The target is a four-helix bundle copper-binding protein from Moraxellaceae.

Target sequence: MMTNLSDCAKACIECSTACTTCAYTCLKEDVQMMRQCIQNCLECSELCKLCAAFDQHQSALRPDLCALCASACERCYVECSQHQHEHCQICTQACQQCAQACRKMAA

Starting nanobody, numbered sequentially along its chain: QVQLVESGGGLVQPGGSLRLSCAASGFTLSSNVMSWVRQAPGEGFEWVSSIFIKGKTNDGDSAKGRFTTSRDDAKNTLYLQMSNLQPEDTGVYYCATGPALVGYFESASWGQGTQVTVSS

Computed backbone of the complex, before any changes:
């Protein structure tokens, strides 16, 4: 039953999915060149999963977690935006949207 | 050498429109994520919008429904079409490479900015 997800939770779920896909697709590229992108995507994916879960729980910890999640998304999209691969561009767009939503929630 | 030059700012009355331009040299604009960022007097930087390599855009809250970001690949120029401007939109507008960072510009190349002033 996912019908009442907040904008933040929706963005986090989409971002987690995009980052996971990007990280594993990067393994098919030049891994040395893509190393930082892979690391940032995996970290961002895990934090976004937690942020979406805590949003669904309406946790009192949600603002602090969203601030951390936003930081992870920002680091991720800065790195991924430097690569022209389609999966990196999709990840960048999802992370930017997620960071905006998380920063708004954390405010 | 990468260079970004913003232009098109000016004084406009509330409800008015402006089109900002950002001419890029030293790199291909359409091969990079590009962003518009603004800074109101005495405030930090605010992300306005981004355009991605494939042409899709993400808009910040201040831009949704009022501002449109586009680019002309042949002219290597980024545009921000602003409409229904309000005094709260007053500030210096910058174009930058990459997605904007909340609070700083670590990996971005930036222009000098163009002033937009909205007052009655």
């Amino acid at each position: 039953m996912m019908t009442n997800l907040s904008d933040c939770a929706k963005a986090c779920i989409e971002c987690s999915t995009a980052c996971t896909t990007c990280a594993y697709t990067c393994l098919k590229e030049d891994v040395q060149m893509m190393r930082q992108c892979i690391q940032n995507c995996l970290e961002c994916s895990e934090l976004c999963k937690l942020c979406a879960a805590f949003d669904q729980h309406q946790s009192a910890l949600r603002p602090d977690l969203c601030a951390l999640c936003a930081s992870a998304c920002e680091r991720c999209y800065v790195e991924c935006s430097q690569h022209q691969h389609e999966h990196c561009q999709i990840c960048t767009q999802a992370c930017q949207q997620c960071a905006q939503a998380c920063r708004k929630m954390a405010a | 050498q990468v260079q970004l030059v913003e232009s098109g700012g000016g004084l406009v009355q509330p409800g008015g429109s402006l089109r900002l331009s950002c001419a890029a040299s030293g790199f291909t604009l359409s091969s990079n994520v590009m962003s518009w960022v603004r800074q109101a007097p005495g405030e930090g930087f605010e992300w306005v919008s981004s355009i991605f390599i494939k042409g899709k855009t993400n808009d910040g809250d201040s831009a949704k429904g009022r501002f449109t970001t586009s680019r002309d690949d042949a002219k290597n120029t980024l545009y921000l079409q602003m409409s229904n401007l309000q005094p709260e939109d007053t500030g210096v507008y910058y174009c930058a490479t990459g997605p904007a960072l909340v609070g700083y510009f670590e990996s971005a190349s930036w222009g000098q900015g163009t002033q937009v002033t909205v007052s009655s």

All structures and binding effects described here come from computation, not measurement.

In the first trial, the nanobody's F52R variant is predicted to lose affinity. Phe52, in CDR2, packs against the target's Thr92 and Gln93, whereas the arginine variant cannot be placed reliably. A flexible, charged side chain is probably a poor replacement for nonpolar cover on this uncharged stretch of helix.

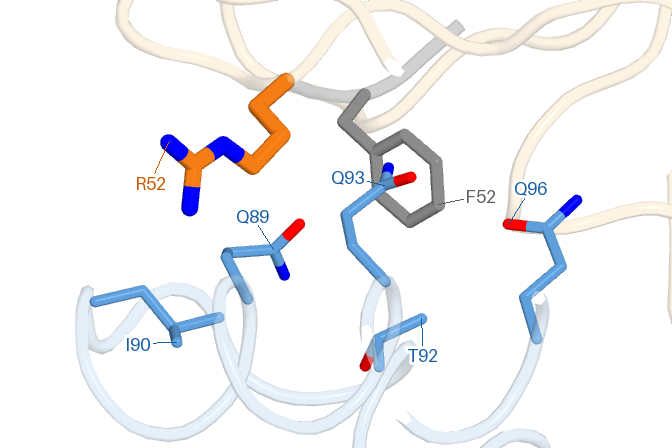
Close-up of F52R near Gln89, Thr92 and Gln93, with the old side chain gray, the new one orange and target residues blue. In every panel, a dashed line is a polar contact in that particular model; some don't hold up in repeat predictions, and the text doesn't count them.

The target is expected to bind the I53V/N58K variant less readily than the baseline, still the starting design. In CDR2, Ile53 rests on the target's Gln84 and Gln89, while Asn58 hydrogen-bonds to its Gln93, Gln96 and Gln97. The variant's position is uncertain. Valine shortens the reach and lysine lacks asparagine's ability to both donate and accept hydrogen bonds, so either could be responsible.

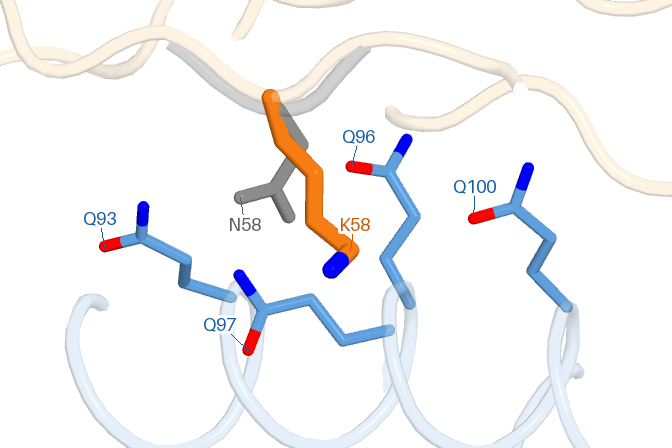
N58K, laid onto the earlier design's pose, beside the target's Gln93, Gln96 and Gln97.

Were the binder to take on I53V/V102F, the predicted result would be weaker binding. Besides shortening residue 53, this puts a bulky ring in CDR3 where Val102 lies against the target's Glu74. No dependable arrangement emerges. Valine at 53 is shared with the previous trial, which is suggestive, but neither trial isolates it.

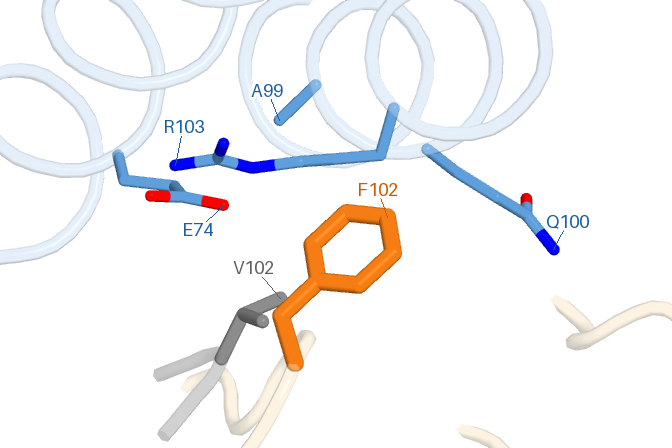
V102F with the target's Glu74, Gln100 and Arg103.

For A100F, the computed verdict is favorable. This CDR3 residue keeps its backbone hydrogen bond to the target's Tyr77, and neighboring binder residue Leu101 gains packing on the target's Glu74. The ring makes no evident target contact, so it may help by settling the loop. A100F joins the baseline.

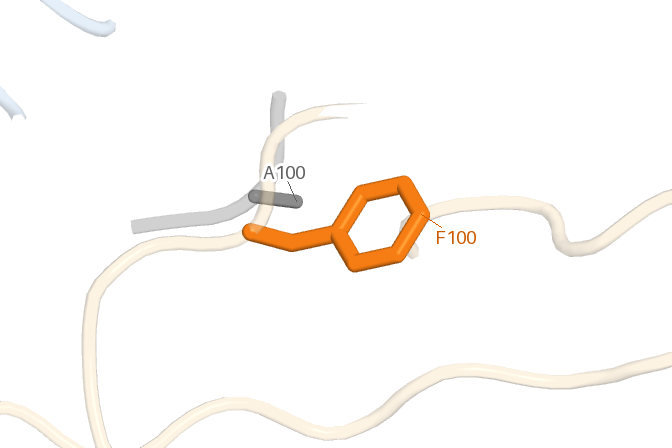
A100F, with no target residue close enough to be drawn.

Predicted binding places S31V/Y104F below the baseline. Ser31, in CDR1, hydrogen-bonds through its backbone to the target's Gln84, and Tyr104, in CDR3, leans on the target's Val78. Both substitutions remove a hydroxyl, although neither contact obviously needs one. With no trustworthy model of the complex, the cause stays open.

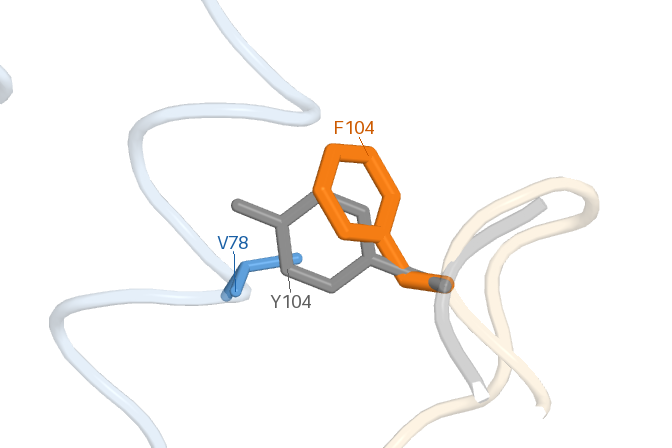
Y104F beside the target's Val78.

The T57I variant is expected to lose affinity. Thr57, in CDR2, makes a backbone hydrogen bond to the target's Gln93, which the isoleucine only grazes. A side chain can evidently influence a backbone contact, perhaps by shifting the local conformation.

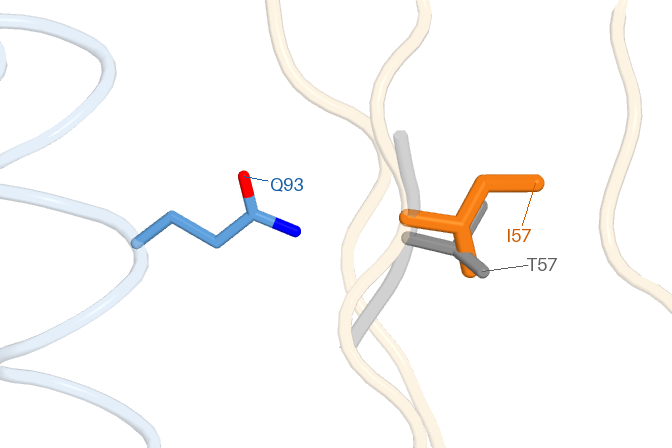
T57I beside the target's Gln93.

The target is predicted to bind S31H/T57N far less readily than the baseline. Both original residues make backbone hydrogen bonds, to the target's Gln84 and Gln93 respectively. The replacements remain polar but differ in shape, and the variant has no convincing binding geometry. The loss cannot be assigned to either alone.

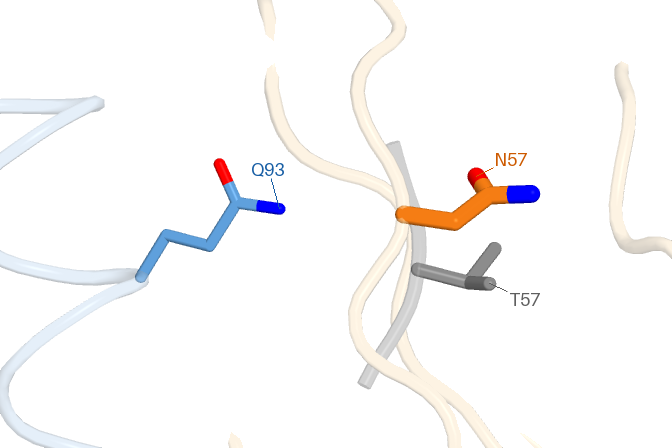
T57N with the target's Gln93.

With T57H, modelled binding would be essentially unchanged. Histidine also loses the backbone bond to the target's Gln93, but the binder's Lys56 now packs on that glutamine and its Asp59 gains a backbone hydrogen bond to the target's Gln100. These gains plausibly offset the loss. The baseline keeps Thr57.

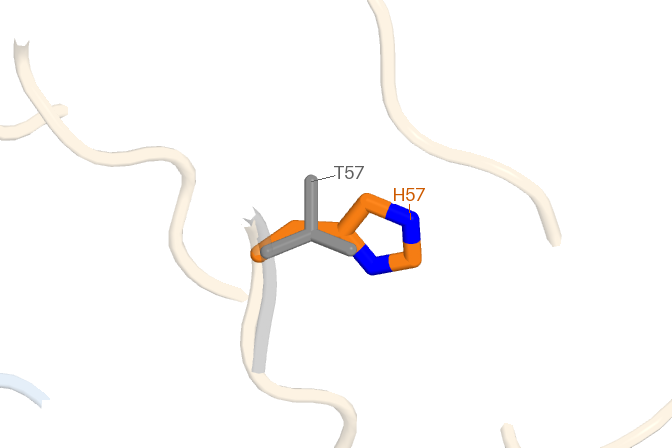
T57H, with no target residue near enough to appear.

For K56L, the predicted verdict is strongly unfavorable. Lys56, in CDR2, only brushes the target's Gln93, yet the leucine variant cannot be positioned with confidence. So light a contact does not explain so large a loss.

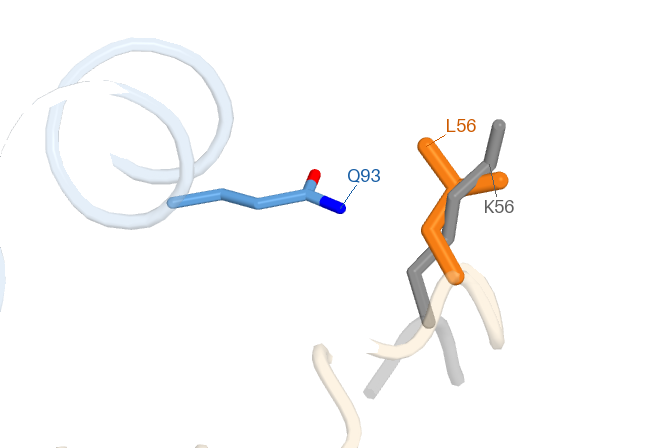
K56L next to the target's Gln93.

Computed binding puts F52L/F105S above the baseline. Leu52 packs on the target's Gln89, where phenylalanine covered Thr92 and Gln93. CDR3 residue 105 has no lasting target contact before or after. Elsewhere, the binder's Val33 meets the target's Ser81, Ile53 gains a backbone hydrogen bond to Gln89, and Lys56 packs on Gln93. In exchange, the binder's Ser31 loses its bond to Gln84, Lys54 leaves Glu86, and Asn58 gives up a hydrogen bond to Gln93.

A smaller, still nonpolar residue 52 may let CDR2 reseat itself, though Ser105 could also contribute. Both are carried forward.

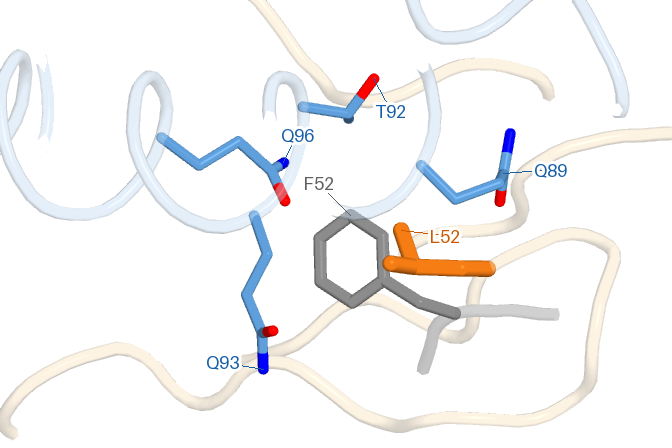
F52L among the target's Gln89, Thr92, Gln93 and Gln96.

The I53R variant is predicted to lose much affinity. Ile53 now combines packing on the target's Gln84 and Gln89 with the backbone bond to Gln89. Arginine leaves the complex poorly defined, suggesting that this site, where a target loop meets a helix, does not suit a long, charged side chain.

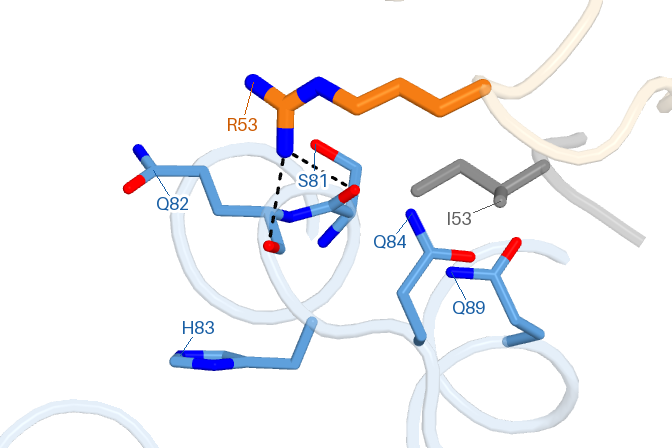
I53R near the target's His83, Gln84 and Gln89.

The target is expected to bind I53R/V102T far less readily than the baseline. The binder's Val102 no longer touches the target consistently, and the variant again lacks a credible placement. Since I53R alone causes a large drop, disruption around the target's Gln84 and Gln89 is the likely explanation.

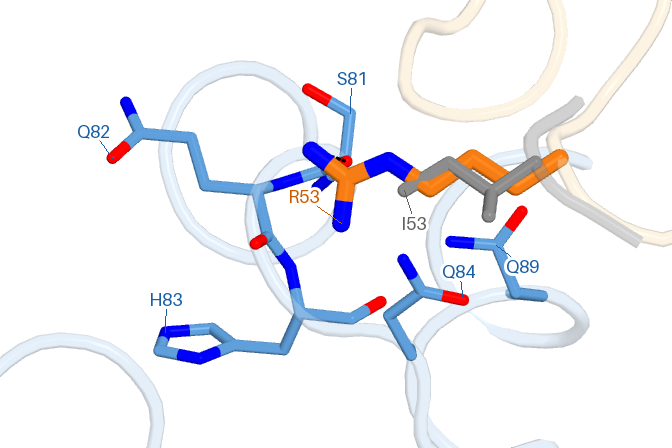
I53R in the double variant, near the target's Ser81, Gln84 and Gln89.

Were the binder to carry V102T alone, predicted binding would stay about the same. Threonine resembles valine in shape and adds a hydrogen bond to the target's Glu74. That bond may merely replace bonds to water, and the baseline keeps valine.

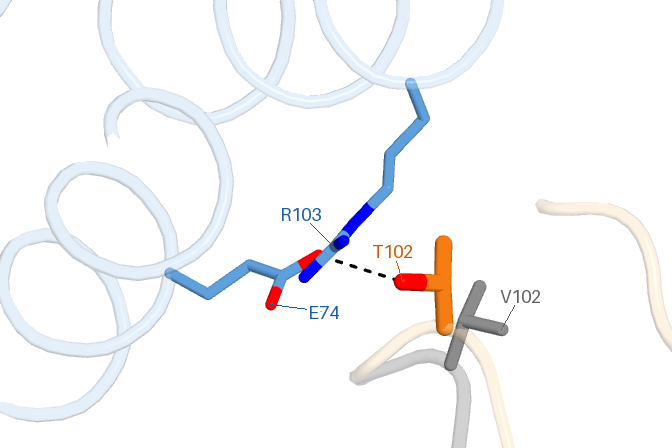
V102T with the target's Glu74 and Arg103.

For L101F, the computed verdict is unfavorable. Leu101, in CDR3, packs on the target's Glu74 and Val78, and phenylalanine keeps these contacts while reaching Tyr77 too. The contacts therefore do not explain the decline, though a rigid ring may fit less comfortably than leucine.

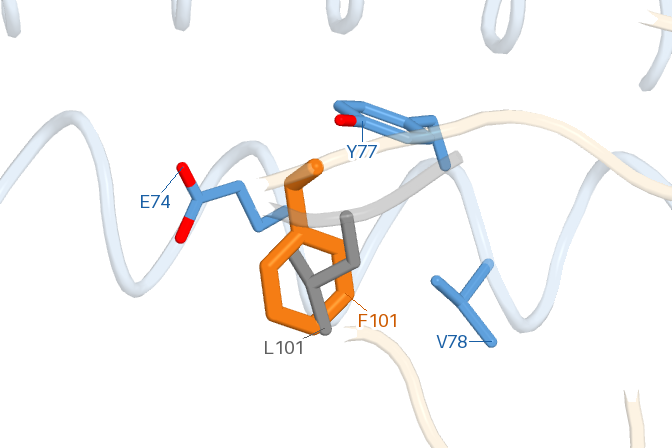
L101F against the target's Glu74, Tyr77 and Val78.

Predicted binding ranks K56I/T57I above the baseline. Lys56 had been hydrogen-bonding to and packing on the target's Gln93. Ile56 gives up the bond but spreads across Gln89 and Gln93, whose methylene groups offer nonpolar surface. Ile57 retains the backbone bond to Gln93.

T57I and K56L each weakened predicted binding on an earlier baseline, so greater hydrophobicity is not a sufficient explanation. Side-chain shape, the pairing or the intervening F52L/F105S may matter. Both isoleucines are kept.

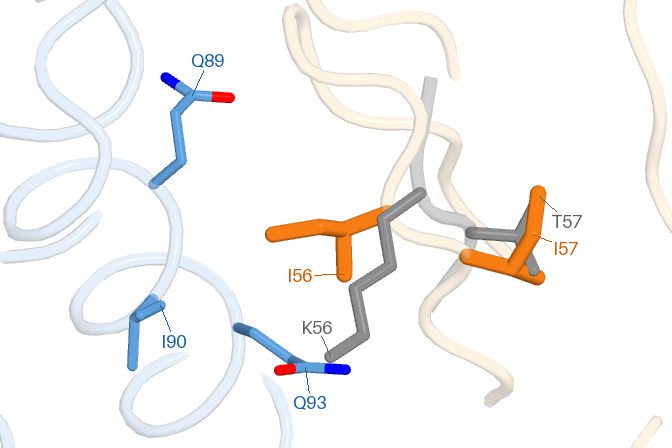
K56I/T57I beside the target's Gln89, Ile90 and Gln93.

The I53L variant is predicted to gain affinity and becomes the baseline. Leucine preserves the packing on the target's Gln84 and Gln89 and the backbone bond to Gln89, while the binder's Asp61 loses a hydrogen bond to the target's Gln100. No new contact accounts for the gain. Branching farther from the backbone may simply fit better.

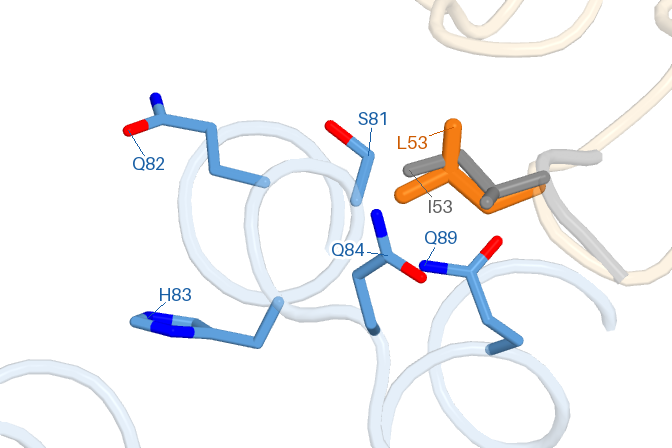
I53L near the target's His83, Gln84 and Gln89.

The best design carries F52L/I53L/K56I/T57I/A100F/F105S. It is predicted to bind far better than the starting nanobody, with moderate confidence in the modelled interface.

Final sequence: QVQLVESGGGLVQPGGSLRLSCAASGFTLSSNVMSWVRQAPGEGFEWVSSILLKGIINDGDSAKGRFTTSRDDAKNTLYLQMSNLQPEDTGVYYCATGPFLVGYSESASWGQGTQVTVSS

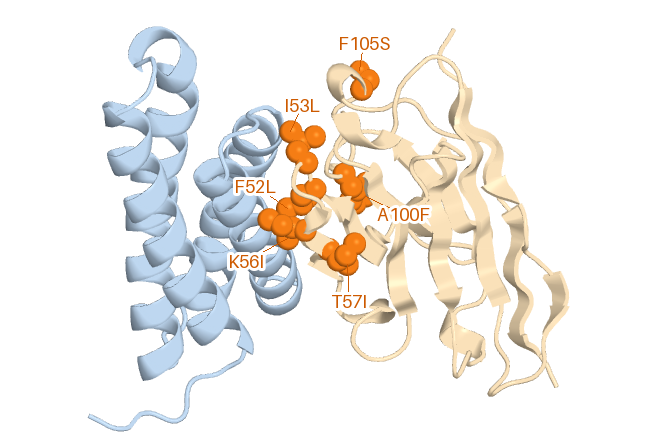
The whole final complex, with the target pale blue, the binder pale orange and substituted side chains as orange spheres.

Against this glutamine-rich surface, the predictions favor aliphatic packing alongside a polar network. In CDR2, they favor leucines at 52 and 53 and the isoleucine pair at 56 and 57, together engaging the target's Gln84, Gln89, Thr92 and Gln93 through packing and backbone bonds. The binder's Ser50, Asn58, Asp59 and Lys64 supply hydrogen bonds around the target's Gln96 and Gln97. Framework Trp47 covers the target's Gln96 and Gln100, and Asp61 forms a salt bridge with its Lys104. Of these polar and framework residues, only Asn58 was varied, and never alone.

In CDR3, the predictions favor phenylalanine at 100 and leucine at 101, which join Pro99 and Tyr104 in engaging the target's Glu74, Tyr77, Val78 and Ser81. Position 102 accepts valine or threonine. They disfavor arginine at 52 or 53, phenylalanine at 101 and, in the setting tried, leucine at 56 or a lone isoleucine at 57. Overall, they appear to reward side chains that fit their loop and its neighbors, while an extra contact alone guarantees nothing.